Client: The target is a MarR family transcriptional regulator from Pseudomonadota.

Target sequence: MKIQRLNRDITQLRRQLMDASRRLRNEATADDRSWARLLVLGAIDRHVESATPSVLAADEGMRSSNLAAALRSLEARKLIVRTPDTKDRRKVRLRLSPAGRRFLDDSRARGERWLTEAMDACLTASERSDLIKAGALLDRITAYSKVAMPRSRKS

Starting binder sequence: MDVEIEIDSDEGEVTLRTPDATFYFTYDDYGYLDLEEFETDSDDMDSVFDGLDEAMPELKERVKEELRRRRQ

Predicted starting complex, target first:
């Protein structure tokens, strides 16, 4: 009984997290003028210590030739910069330019405005507080690793 | 711009074909999309990305229409 209910609760929680994440991504791109560019910029931001073309090619969705052309396009728009790797001058690191940072942050702010509005419209003050507290719990479980050193998972 | 949109309602998948590329999405029961992958032979990635952005309003409308159709 209790084990079966916990299993249903876990299945439901997984679905709820997936649905909320998808909605936030869609709200962040709701202006329909930045879908693919935000995808690539977000990938660079997720790999800030290790954002190289080879690391980004390991992200799903792009062949190496598509990635190279996409990066040239973003450079031409001044949204990213290349910097030499401090350990290997033949490698380059990719990072967001100040304009690329603002572009990505504006997109994220759109998602956050939607979230704020939805919480205000759908939740009581007590429920909003509970949800914000639950975010700290999500941080703790997201950091869980069975190996000795925790890792940030990005994909 | 001429696009082709194919929806697999049973799998919640939609394929968007623009002149420059093919984009593969999934969608949920609320009509929200994820871009899963894309394929292109074009060297002009600005044209590829701009084409996607231009097509997104029609893609979103087609998915919403399909969800309404299935609810009937």
């Amino acid at each position: 009984m209790k084990i079966q209910r916990l299993n249903r609760d876990i299945t439901q929680l997984r679905r709820q997290l997936m649905d909320a994440s998808r909605r936030l991504r869609n709200e962040a791109t709701a202006d329909d003028r930045s879908w693919a560019r935000l995808l690539v910029l977000g990938a660079i931001d997720r790999h800030v210590e290790s954002a190289t073309p080879s690391v980004l090619a390991a992200d799903e969705g792009m062949r190496s030739s598509n990635l190279a052309a996409a990066l040239r396009s973003l450079e031409a728009r001044k949204l990213i910069v290349r910097t030499p790797d401090t350990k290997d001058r033949r490698k380059v690191r990719l990072r967001l330019s100040p304009a690329g940072r603002r572009f990505l942050d504006d997109s994220r702010a759109r998602g956050e405005r939607w979230l704020t509005e939805a919480m205000d419209a759908c939740l009581t003050a007590s429920e909003r507080s509970d949800l914000i507290k639950a975010g700290a719990l999500l941080d703790r479980i997201t950091a869980y690793s069975k190996v000795a050193m925790p890792r940030s998972r990005k994909s | 711009m001429d696009v082709e949109i194919e929806i697999d309602s049973d799998e919640g998948e939609v394929t968007l074909r623009t002149p420059d590329a093919t984009f593969y999405f999934t969608y949920d029961d609320y009509g929200y999309l994820d871009l899963e992958e894309f394929e292109t032979d074009s060297d002009d990635m600005d044209s590829v990305f701009d084409g996607l952005d231009e097509a997104m309003p029609e893609l979103k409308e087609r998915v919403k229409e399909e969800l309404r159709r299935r609810r009937q």

Consultant: All structures and binding effects here are computed estimates, which only experiments could confirm.

Client: What does Y32N do to the binder?

Consultant: The mutant is far inferior by the score. On the binder's fourth strand, Y32 lies against the target's R22, R23 and N26 and hydrogen bonds to R23. With asparagine, no reliable binding pose emerges. The likely reason is that a small amide cannot cover those side chains as a broad ring does.

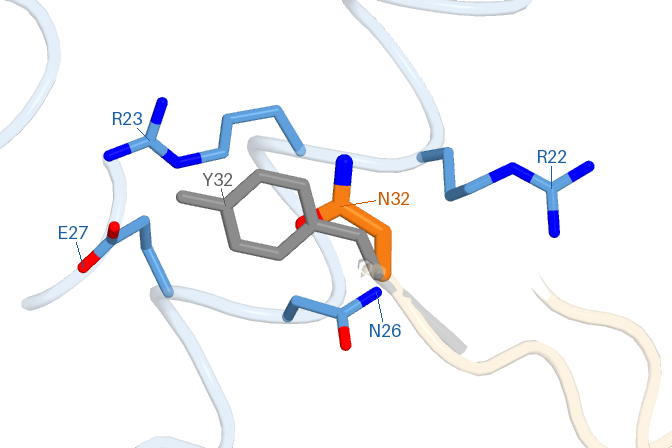
Y32N laid onto the parent's pose near target R22, R23 and N26, with the old side chain gray, the new one orange and target residues blue. Here and below, any dashes link polar atoms that lie close in one sampled model; a bond that most other predictions lack is treated as absent in the text.

Client: And Y32R+D50K?

Consultant: It is inferior by the score, and its placement is uncertain. The ring at 32 is removed, as is the salt bridge from D50, on the binder's helix, to target R37. Both mutations put positive charge beside target arginines, so repulsion is plausible, though their shares cannot be separated.

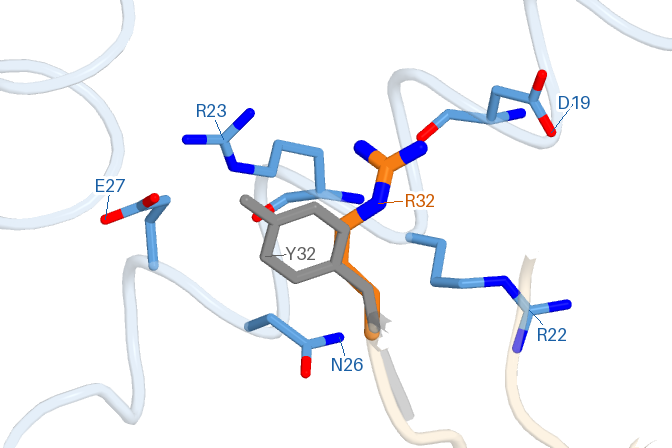
Y32R overlaid on the parent's pose, with target R22, R23 and N26.

Client: How does E37T fare?

Consultant: This mutant is superior by the score and becomes the parent sequence. On the fourth strand, binder E37 only grazes target G61, while threonine brushes both G61 and M62. So small a contact change explains little, although a β-branched residue may suit the strand.

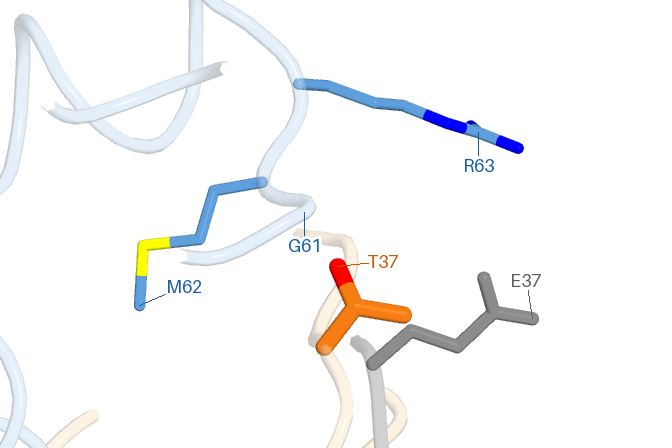
E37T beside target G61, M62 and R63.

Client: What about D46K+P57R?

Consultant: By the score it is far inferior, with no dependable pose. In the parent sequence's helix, D46 forms salt bridges with target R37 and R77 and a hydrogen bond with S73, while P57 rests against target D32. Lysine would face like charges, but losing the proline may also matter.

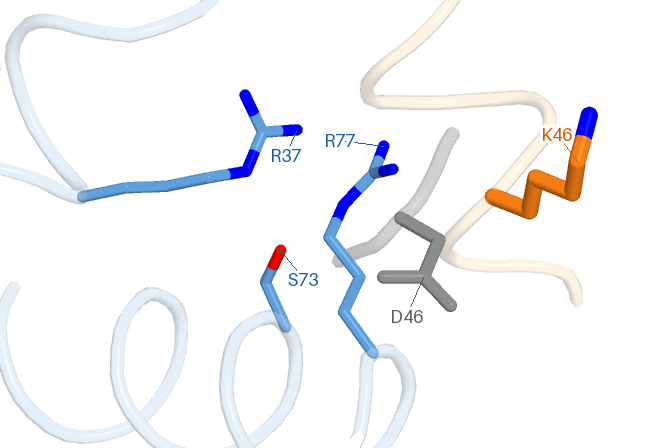
D46K with target R37, S73 and R77.

Client: And P57D by itself?

Consultant: That is far inferior by the score, and the binder has no well-defined position. Proline's contact with target D32 is exchanged for an acid beside an acid. Since the mutant with arginine here also suffers, proline's compact shape or backbone constraint could matter beyond any charge effect.

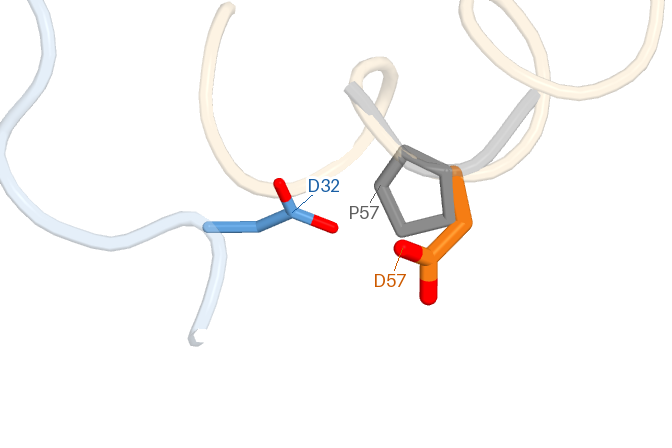
P57D placed on the parent's pose beside target D32.

Client: What happens with Y32S+K60H?

Consultant: The score marks it as far inferior, and no convincing complex forms. Serine cannot span target R22, R23 and N26 as tyrosine does. Histidine, mostly neutral, is a poor substitute in the salt bridge from binder K60 to target D32. Ring loss could suffice, judging by Y32N.

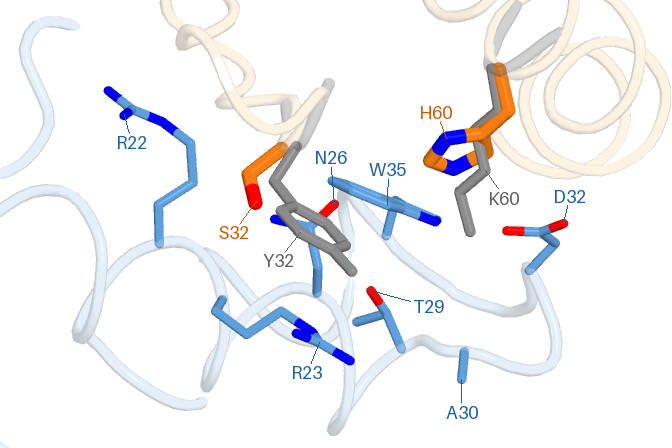
Y32S+K60H laid onto the parent's pose, with target R22, R23, N26 and D32.

Client: How about L33D+E36M?

Consultant: This pair is far inferior by the score and leaves the pose unresolved. Both sit on the fourth strand, where L33 touches target W35 and hydrogen bonds through its backbone to N26, and E36 just reaches target E60. A charge against tryptophan seems the likelier problem, but neither mutation is isolated.

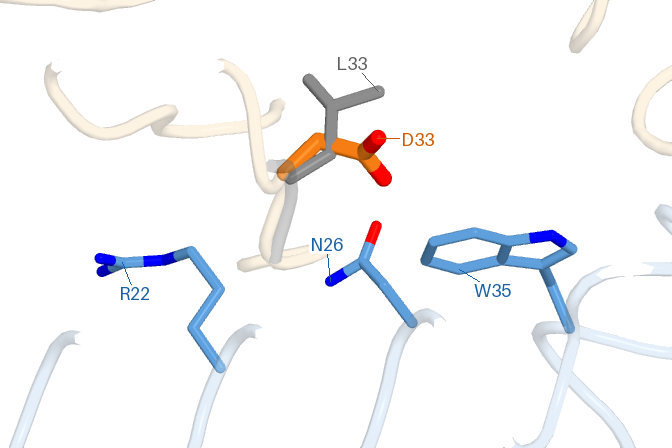
L33D superimposed on the parent's pose near target R22, N26 and W35.

Client: And L33S+E36K at those same positions?

Consultant: The result is inferior by the score. Serine keeps the backbone bond to target N26 but gives up leucine's packing on W35, and lysine only skims target L39 and E60. Binder D34 also loses its salt bridge to target R22. Both mutants at 33 suggest that its nonpolar contact is useful.

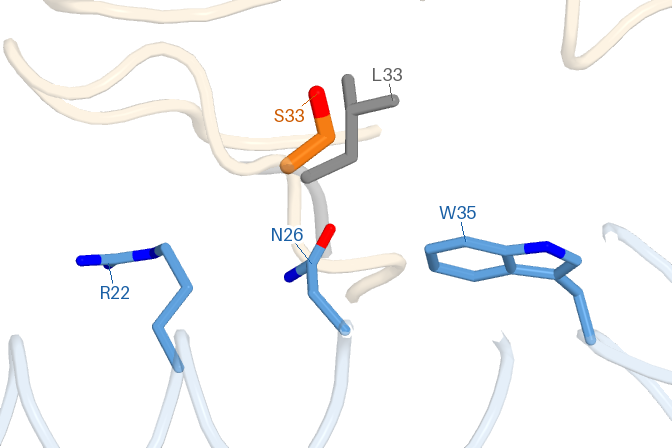
L33S with target R22, N26 and W35.

Client: What does K60W give?

Consultant: An inferior mutant by the score. Tryptophan gains packing against target N26 and W35 and a hydrogen bond to D32, but lysine's salt bridge to D32 disappears, along with binder D53's packing on that residue. The added bulk apparently does not make up for the charge pair.

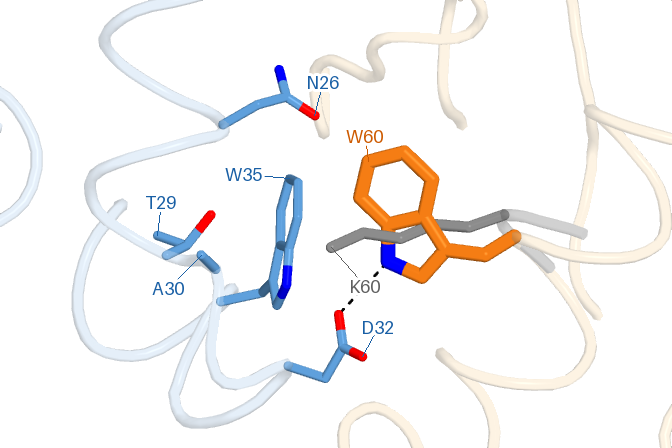
K60W among target N26, D32 and W35.

Client: What is the effect of E36Q+F38M?

Consultant: It comes out far inferior by the score. Binder Q36 remains marginal, near target E60 and G61. Further along the strand, F38 lies against target M62 and N66; methionine retains the M62 contact and the backbone bond to N66, but no longer packs against N66. Binder D34's bridge to target R22 and binder L35's contact with target A36 go too. A rigid ring may brace this strand better.

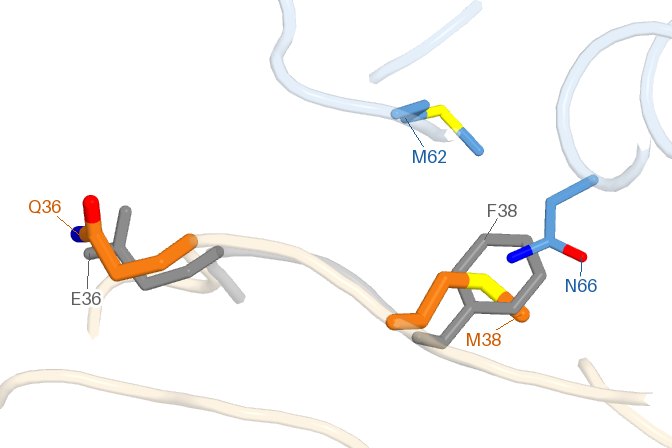
E36Q+F38M, with target M62 and N66.

Client: And L35M+F49Y?

Consultant: Far inferior by the score, with no trustworthy pose. Binder L35 reaches from the strand to target A36 and L39, and F49 reaches from the helix to target A36, R37 and A70. This largely nonpolar patch may have little tolerance for an added hydroxyl or a differently shaped chain.

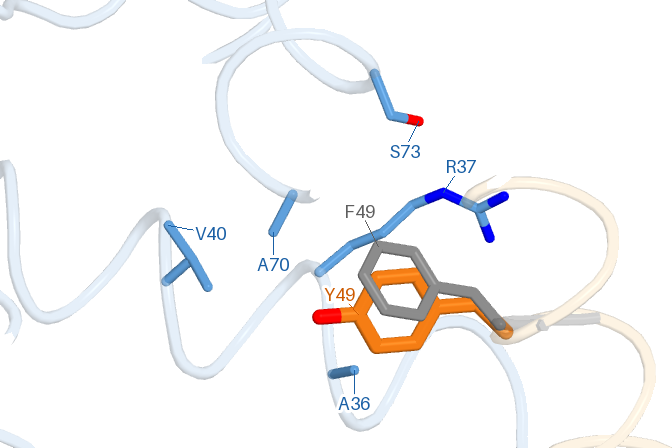
F49Y set onto the parent's pose near target A36, R37 and A70.

Client: How does D46E+M56F compare?

Consultant: By the score, it is inferior to the parent sequence. Glutamate preserves the links to target R37, R77 and S73 and adds packing on R77, while phenylalanine touches target D32 and W35 as methionine does. However, binder F25 loses contact with W35, and binder D53 loses its bond to W35's backbone. The larger residue at 56 may crowd that area.

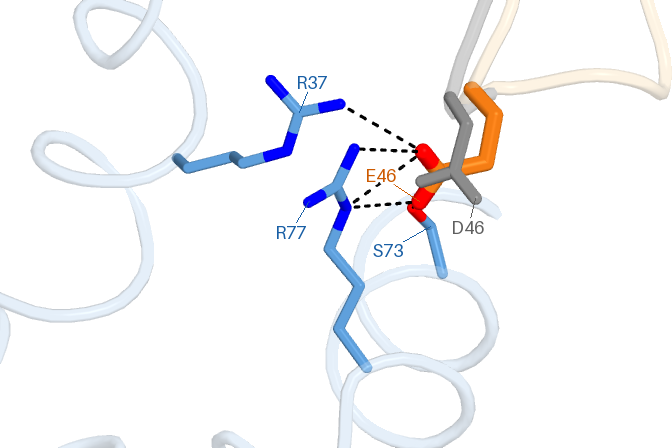
D46E facing target R37, S73 and R77.

Client: What about Y32F+E39D?

Consultant: The pair is superior by the score and is carried forward. Phenylalanine still covers target R22, R23 and N26 without the hydrogen bond to R23, suggesting that the ring matters more than the hydroxyl. Aspartate at strand position 39 sheds glutamate's packing on target R63, keeps the salt bridge and adds a hydrogen bond to N66. Binder K60 also gains packing on target D32. Either mutation could account for the gain.

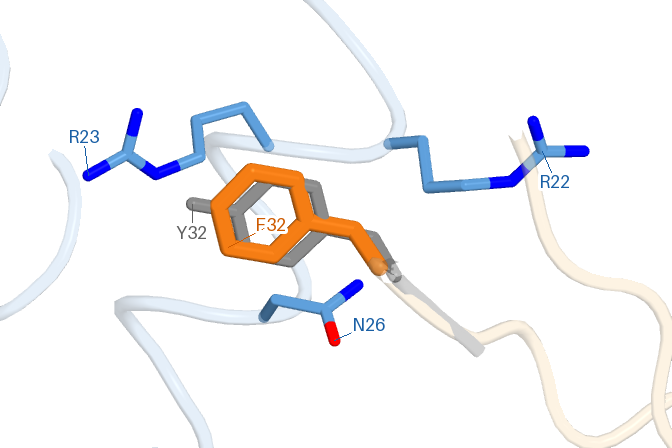
Y32F against target R22, R23 and N26.

Client: And T37H+D39L?

Consultant: That mutant is far inferior by the score. In the current parent sequence, T37 hydrogen bonds to the backbone of target G61, which histidine hardly reaches. Leucine touches target R63 but replaces neither aspartate's salt bridge there nor its bond to N66. This target loop seems to prefer short polar partners.

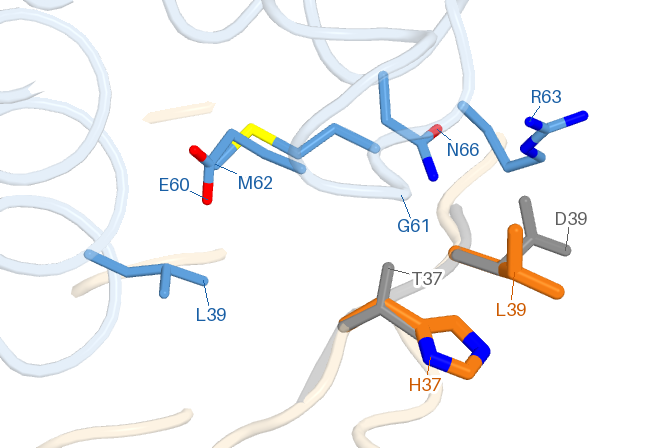
T37H+D39L beside target G61, R63 and N66.

Client: What does D39Q do alone?

Consultant: It is inferior by the score. Glutamine bonds to the backbone of target G61 and R63, in place of the salt bridge to R63 and the bond to N66. Together with the leucine mutant, this points to the value of a negative charge here.

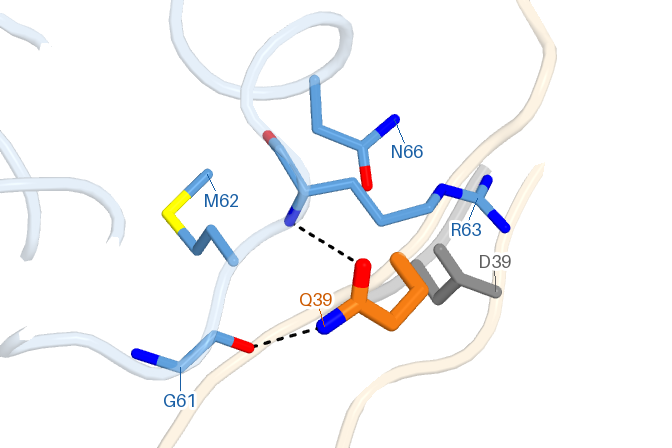
D39Q near target G61, R63 and N66.

Client: How does D34F turn out?

Consultant: The score rates it far inferior. From the fourth strand, binder D34 forms salt bridges with target R22 and R25. Phenylalanine lies against both but cannot balance their charge, which is probably what this position needs.

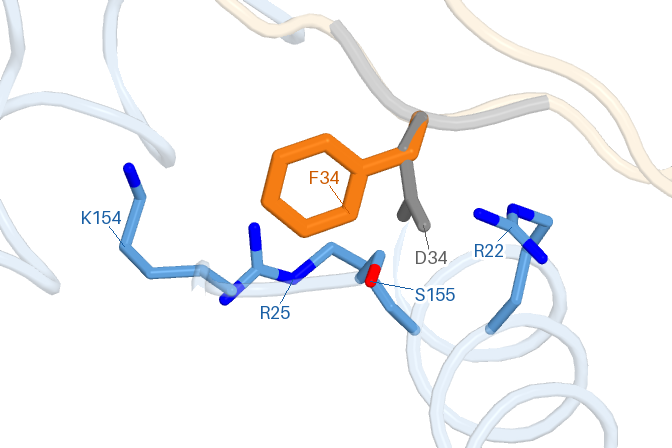
D34F with target R22 and R25.

Client: And T18V+Y27V?

Consultant: This one is superior by the score and becomes the parent sequence. Position 18, on the second strand, has no lasting target contact with either residue, and position 27, on the third, only brushes target R22 before and after. Binder D39 even loses its bond to target N66. The contacts do not explain the gain; valine's liking for strands might help the fold.

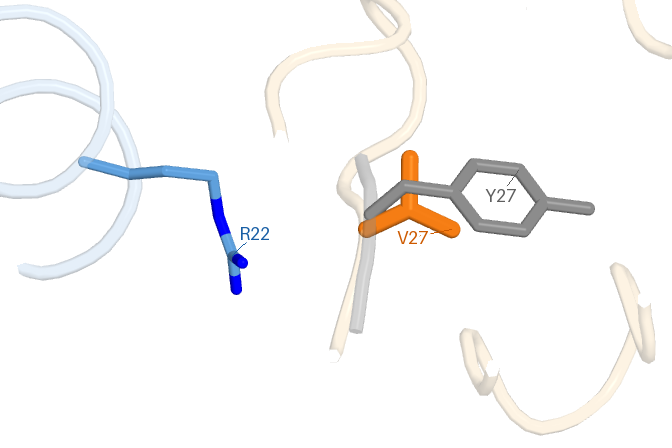
Y27V near target R22.

Client: What about E36L?

Consultant: It is about level by the score, so the parent sequence stays. Leucine, like glutamate, only skims target L39 and E60. Binder T26's backbone bond and D34's salt bridge, both to target R22, drop out without an evident cost. Position 36 seems to contribute little directly.

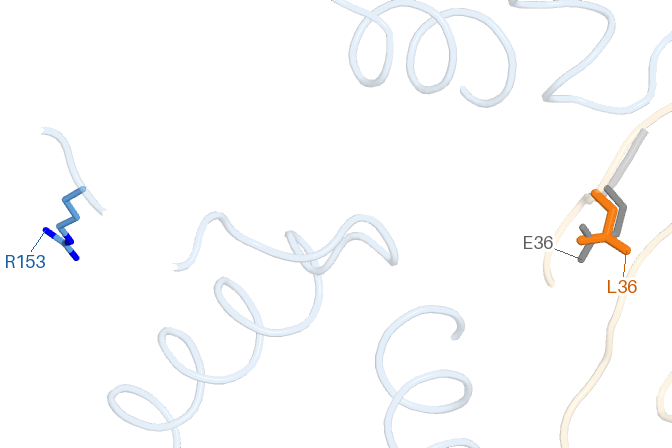
E36L with target R153.

Client: Which design is best overall?

Consultant: The one carrying T18V+Y27V+Y32F+E37T+E39D. It is far superior to the start by the score, and its interface is predicted with confidence.

Final binder sequence: MDVEIEIDSDEGEVTLRVPDATFYFTVDDYGFLDLETFDTDSDDMDSVFDGLDEAMPELKERVKEELRRRRQ

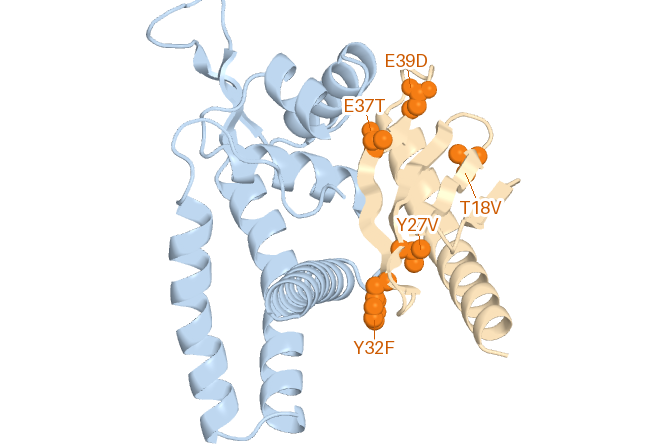
The whole final complex, with the target pale blue, the binder pale orange and side chains that differ from the start as orange spheres.

Client: What does this target want from a binder?

Consultant: The predictions favor acids facing its arginines: binder D34 at R22 and R25, D39 at R63, D46 at R37 and R77, and D50 at R37. The evidence is most direct for 34 and 39. Binder D28 and D41 also form salt bridges, to R22 and R63, though neither is varied. Target D32 favors the opposite charge at binder K60, with P57 alongside.

Among these charges, the predictions favor closely fitted nonpolar side chains. These include an aromatic ring at binder 32 over target R22, R23 and N26, F38 against target M62 and N66, and binder L33, L35, F49 and M56 around the target helices bearing W35, A36, L39 and A70. A small threonine suits binder 37 beside target G61, and valines at 18 and 27 are favored as a pair.

They disfavor small polar residues at binder 32 or 33, positive charges opposite the arginines, and replacing P57 or the charges at 34, 39 and 60. Even conservative swaps in the nonpolar patch deserve caution, and extra bulk is no sure substitute for a well-placed salt bridge.